Interviewer: An oily leucine sits in a loop at the binding site of the target, L-rhamnose mutarotase, whose sequence is: MQRVAFQLCIKEGCEQAYDEAHRRVWPELISELRAAGVVEYSIFRRNQDLFLYMEVLSFDSFLQYLDESEVDRRWQQEMADLFVQVPSLRSGERFAMMNEVFHMSGQKTSTTDQERTNERMSSNGS

The starting minibinder is: QNELPVFSDEELAEIYKEMFADVEERTKGMGGEEREKQLRKFFTFMRNLVANNKKAKAERAAAAQQ

The two are predicted to dock like this:
Amino acid sequence: MQRVAFQLCIKEGCEQAYDEAHRRVWPELISELRAAGVVEYSIFRRNQDLFLYMEVLSFDSFLQYLDESEVDRRWQQEMADLFVQVPSLRSGERFAMMNEVFHMSGQKTSTTDQERTNERMSSNGS
Amino acid sequence: QNELPVFSDEELAEIYKEMFADVEERTKGMGGEEREKQLRKFFTFMRNLVANNKKAKAERAAAAQQ
């Protein structure tokens, strides 16, 4: 599994529209993301700045899948007018990718605690 | 080495089983053409995952020889 983080940016004044669209992400898109090998996916926003974090089986395999996804294409078309090019995007980059500089596993506790954590995340992921 | 995942054969088999069960569940009640399309997308994804995993294994093996 691979951890990936990157940045996006929305237009000033589009904050509420962006947040509202993500309150009701299409069930078909959720299914496509899972079919693309996405395990976890969070989007954080502060003003116009977006921080996207995902855990995915393989980011290359994920991109290869979504490049052929009609559902993702429709979603991207719906969202397109909300975005500006993120300032941190370098010339020639597809994504403003962030380096992982630190990772700590949550595996410090007993098996019982780990079982409870997994069960809680499973009930939230549905 | 710390960028790309490398899956064992056993891990790939488990991924295949879990994702195949998911595609079977999602395609229940679909027409035959749509179900076949979804199955082809699944097999294409798995083929790409295996290919990318083979590349990652080779890169890690090369790095270990350094």

How do they meet?

Designer: Every structure and outcome here comes from computed models of the complex, not from measurement. That target leucine, Leu57, lies against the binder's Phe7 in the opening loop, Ile15 in the first helix, and Phe45 and Leu49 in the second. Binder Asp22 and Lys41 form salt bridges with target Arg34 and Glu32, respectively.

Interviewer: With that binder as the baseline, what does Met19Arg/Lys41Arg do?

Designer: It comes out far behind in the prediction. Met19 rests on target Ala35, while Lys41 meets target Glu32 and Tyr65. The mutant cannot be placed reliably. A charge may suit the nonpolar alanine poorly, but neither mutation can be blamed separately.

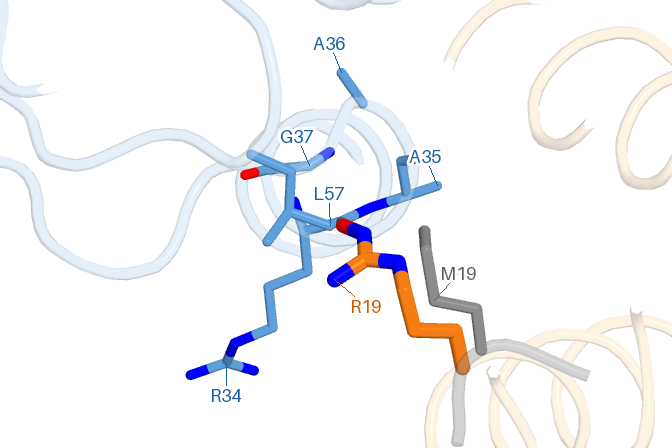
Met19Arg is shown with target Arg34, Ala35 and Leu57, with the old side chain gray, the new orange and the target blue. Here and below, any dashes link polar atoms that lie close in one sampled model; the discussion ignores those that don't recur across predictions.

Interviewer: And Arg26Trp, in the first helix?

Designer: Predicted affinity is much lower. Arg26 only grazes target Ser31 and Ala35, yet no dependable complex emerges with tryptophan. Such light contacts don't explain the loss, though the rigid ring may not fit.

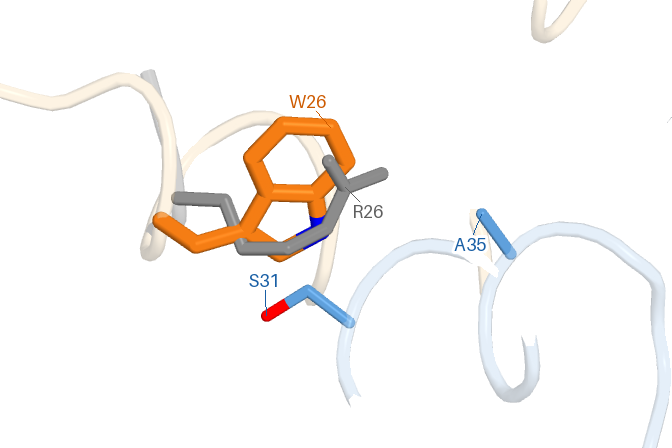
Arg26Trp is overlaid on the earlier pose beside target Ser31 and Ala35.

Interviewer: What about Phe7Tyr?

Designer: It is computed to be favorable and becomes the baseline. Phenylalanine lies against target Met1 and Leu57. Tyrosine stays on Leu57 and hydrogen-bonds to the backbone of both, so its added hydroxyl probably anchors the loop.

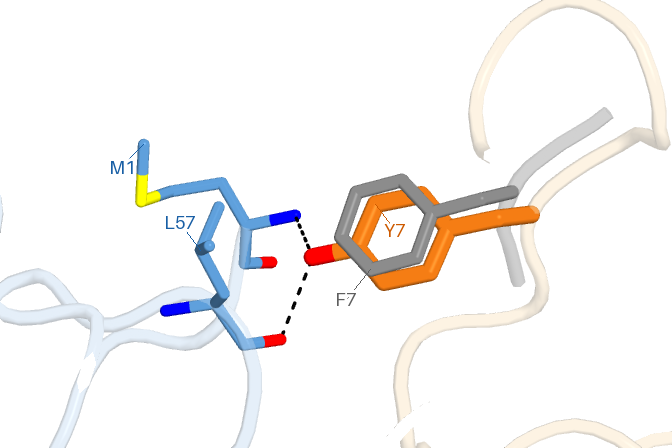
Phe7Tyr appears with target Met1 and Leu57.

Interviewer: And Leu4Lys, in the same loop?

Designer: This mutant is predicted to bind better, and the mutation is kept. Leucine merely brushes target Gln2, whereas lysine forms a salt bridge with target Asp60. Its long, positive side chain seems well suited to reaching that acid.

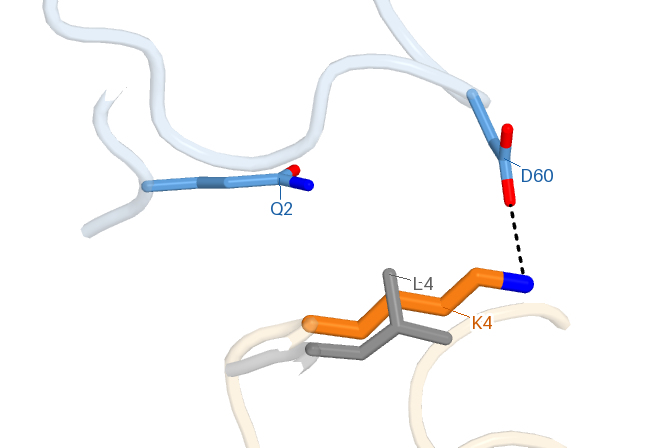
Leu4Lys is drawn with target Gln2 and Asp60.

Interviewer: How does Leu49Tyr fare?

Designer: It is computed to be strongly unfavorable. In the baseline, Leu49 lightly touches target Ser58 and Ser61; with tyrosine, the binder's placement is uncertain. There may be too little room for a large ring with a polar tip.

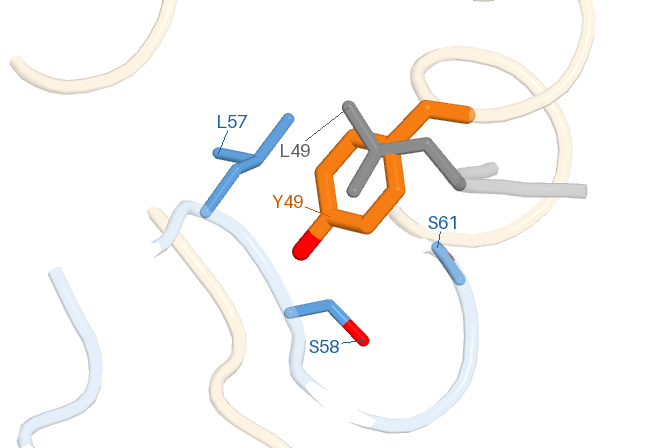
Leu49Tyr is shown near target Leu57, Ser58 and Ser61.

Interviewer: What about Gln1His, at the binder's tip?

Designer: Predicted affinity is essentially unchanged, so the baseline stands. Glutamine skims target Met97 and Asn99. Histidine hydrogen-bonds to Asn99 through its own backbone, which may be worth little at a chain end.

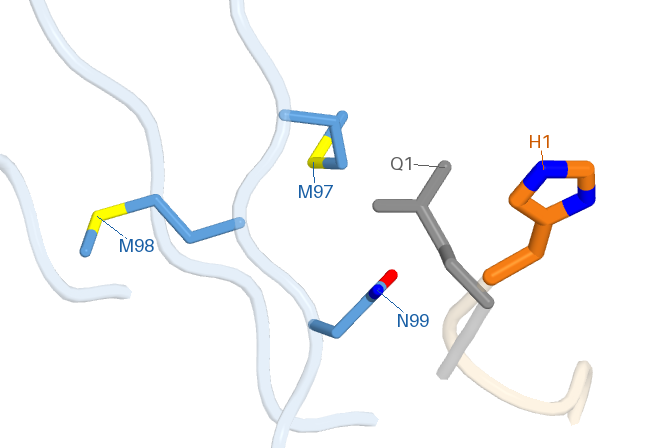
Gln1His appears beside target Met97, Met98 and Asn99.

Interviewer: And Asn52Ile, in the second helix?

Designer: It is predicted to bind worse. Asparagine's hydrogen bonds to target Ser61 and Gln64 give way to packing against target Asp60 and Ser61. A hydrocarbon is probably a poor substitute on this polar patch.

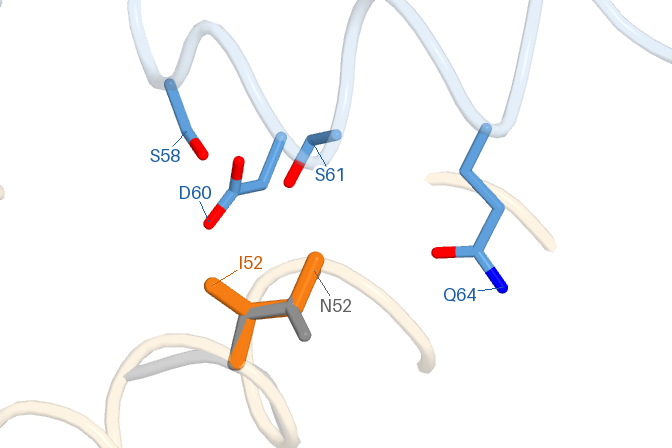
Asn52Ile is overlaid near target Asp60, Ser61 and Gln64.

Interviewer: What happens with Glu3Lys/Pro5Thr in the loop?

Designer: The pair comes out about level in the prediction and is not kept. Position 3 hardly meets target Gln2 with either charge. Threonine retains proline's packing on target Met1 and bonds to its backbone but loses the Gln2 contact, perhaps an even trade.

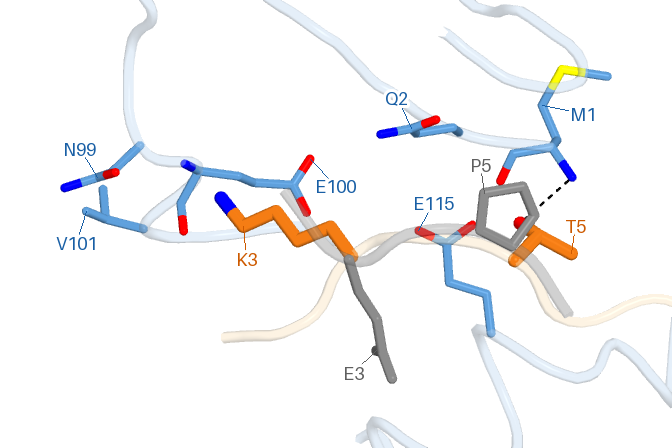
Glu3Lys/Pro5Thr is overlaid near target Met1, Gln2, Asn99 and Glu100.

Interviewer: And Ile15Val/Leu49Ser?

Designer: That mutant is predicted to bind far worse. Ile15 sits against target Leu57, with Leu49 grazing the neighboring target serines. Both side chains shrink, and no trustworthy arrangement remains. Lost nonpolar bulk may undermine the interface or the binder's fold, though either mutation could be responsible.

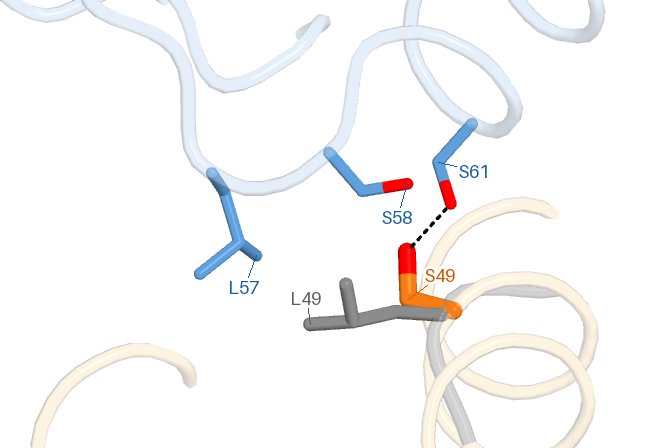
Leu49Ser is drawn with target Leu57, Ser58 and Ser61.

Interviewer: How about Gln1Asn/Val23Phe?

Designer: It comes out ahead in the prediction, and both mutations join the baseline. Position 1 still only brushes the target, and position 23, in the first helix, has no consistent target contact before or after. Elsewhere, binder Asn2 gains hydrogen bonds with target Gln2 and the Met98 backbone, and binder Met19 reaches target Gly37. The benefit looks indirect and cannot be assigned to one mutation.

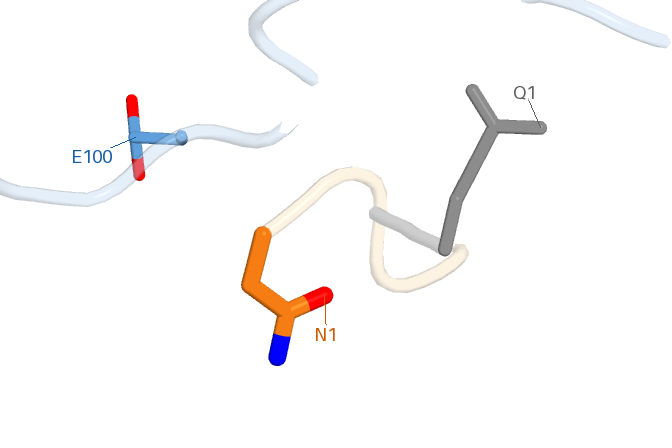
Gln1Asn is overlaid beside target Glu100.

Interviewer: What does Glu3Asp/Asn52Tyr do?

Designer: Predicted affinity is lower. Position 3 stays marginal, while tyrosine leans on target Ser58 instead of bonding to Ser61 and Gln64. Binder Asn2 also loses its new hydrogen bonds. Those polar losses are a plausible cause, though the mutations' effects aren't separated.

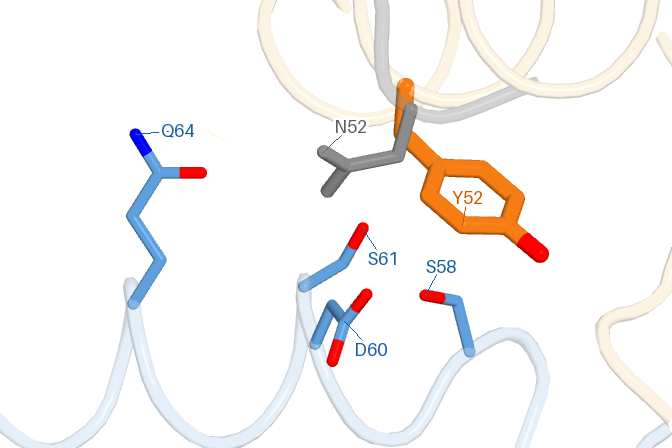
Asn52Tyr appears with target Ser58, Ser61 and Gln64.

Interviewer: And Tyr7Trp?

Designer: It comes out behind in the prediction. Tryptophan still covers target Leu57, but gives up the packing on target Met1 and the hydrogen bonds to both backbones. Like phenylalanine, it lacks the hydroxyl, which appears to matter more than ring size.

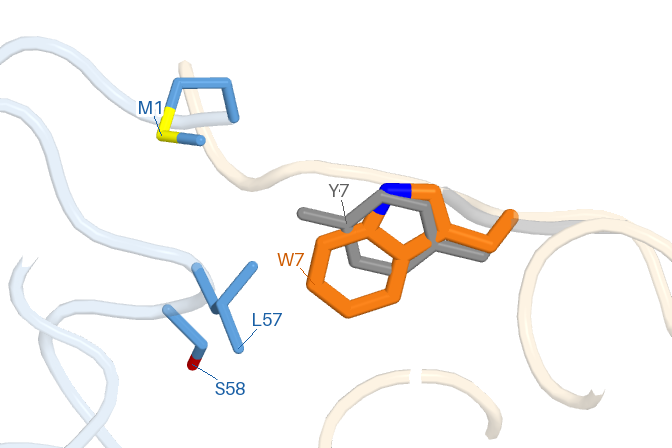
Tyr7Trp is overlaid near target Met1, Leu57 and Ser58.

Interviewer: What about Pro5Ile/Lys41Ile?

Designer: The pair is computed to be highly unfavorable. Ile5 adds packing on target Met1 and Ser58. Ile41 still touches target Tyr65, but loses lysine's hydrogen bond to it and the salt bridge to target Glu32. Binder Asn2 loses its bonds too, and new polar contacts elsewhere apparently fail to compensate.

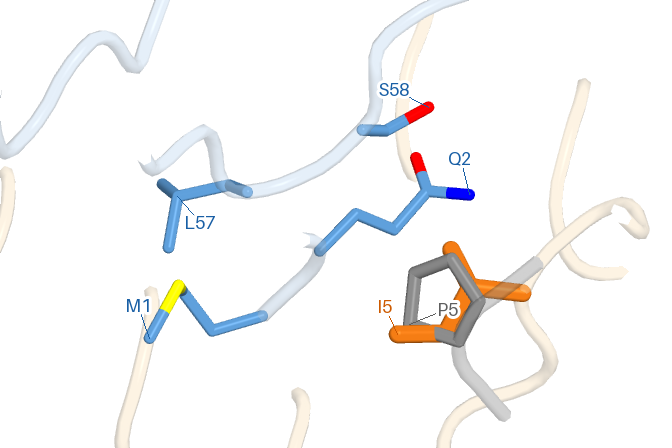
Pro5Ile is shown with target Met1, Gln2 and Ser58.

Interviewer: How does Asn1Thr/Asn52Glu fare?

Designer: It is predicted to bind worse. Thr1 gains a hydrogen bond from its backbone to target Glu100. Glu52 still bonds to target Gln64, but loses the bond to Ser61 and approaches target Asp60. Repulsion between the acids may contribute, though neither mutation is isolated.

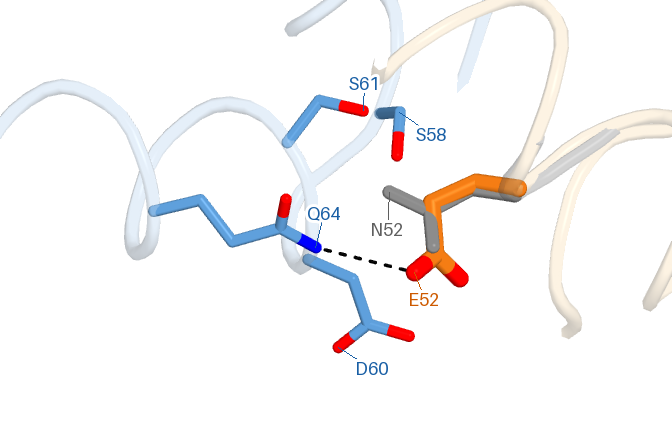
Asn52Glu appears beside target Asp60, Ser61 and Gln64.

Interviewer: And Lys41Ile alone, in the second helix?

Designer: Predicted affinity is far lower, so this mutation suffices for a large loss, and the baseline keeps its lysine. Isoleucine packs against target Tyr65, but with no charged amino group it can neither hydrogen-bond to that residue nor pair with target Glu32. Binder Met19, Asp22 and Phe45 each lose some packing as well, so lysine may help seat both helices.

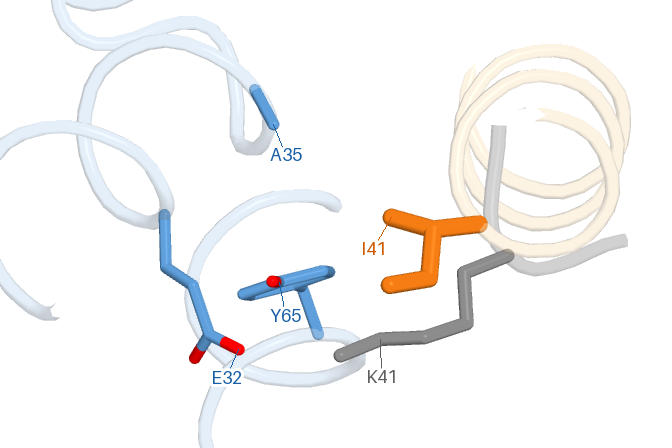
Lys41Ile is drawn with target Glu32, Ala35 and Tyr65.

Interviewer: And Asp22Met, in the first helix?

Designer: It is computed to be roughly neutral, so aspartate stays. Methionine keeps the packing on target Arg34 without the salt bridge. Meanwhile, binder Arg26 leaves that like-charged arginine and bonds with target Ser31 and Glu32, possibly offsetting the loss.

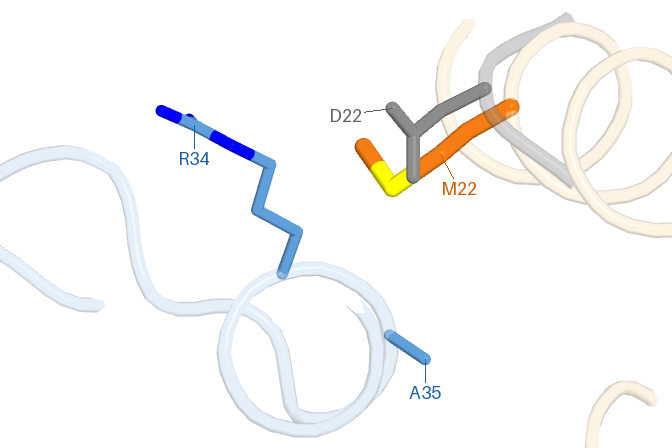
Asp22Met is shown with target Arg34 and Ala35.

Interviewer: Which design leads overall?

Designer: Gln1Asn/Leu4Lys/Phe7Tyr/Val23Phe, predicted to bind far better than the start: NNEKPVYSDEELAEIYKEMFADFEERTKGMGGEEREKQLRKFFTFMRNLVANNKKAKAERAAAAQQ

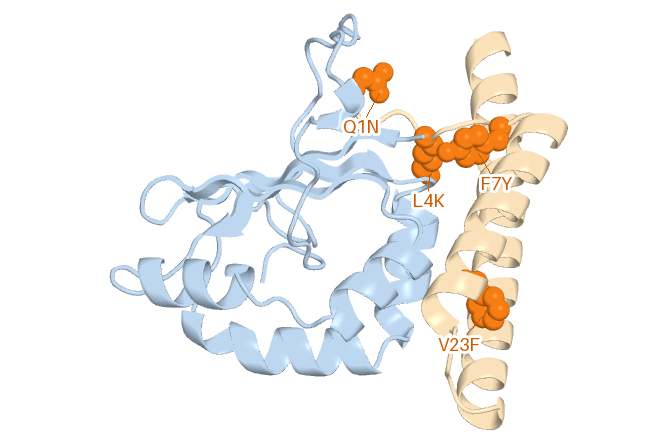
The final complex shows the target in pale blue, the binder in pale orange and the mutated side chains as orange spheres.

Interviewer: What does this target want from a binder?

Designer: The predictions favor nonpolar cover around target Leu57, supplied by binder Tyr7, Ile15, Met19 and Phe45, with Tyr7 also bonding to the target backbone. Around that patch they favor matched polar partners: Lys41 for target Glu32 and Tyr65, Lys4 for target Asp60, and a small neutral amide at 52 for target Ser61 and Gln64. They favor retaining binder Arg26 and Leu49, where aromatic replacements fare badly despite the light contacts they replace. They disfavor tryptophan at binder position 7 and isoleucine at 41 or 52, all of which give up specific polar bonds.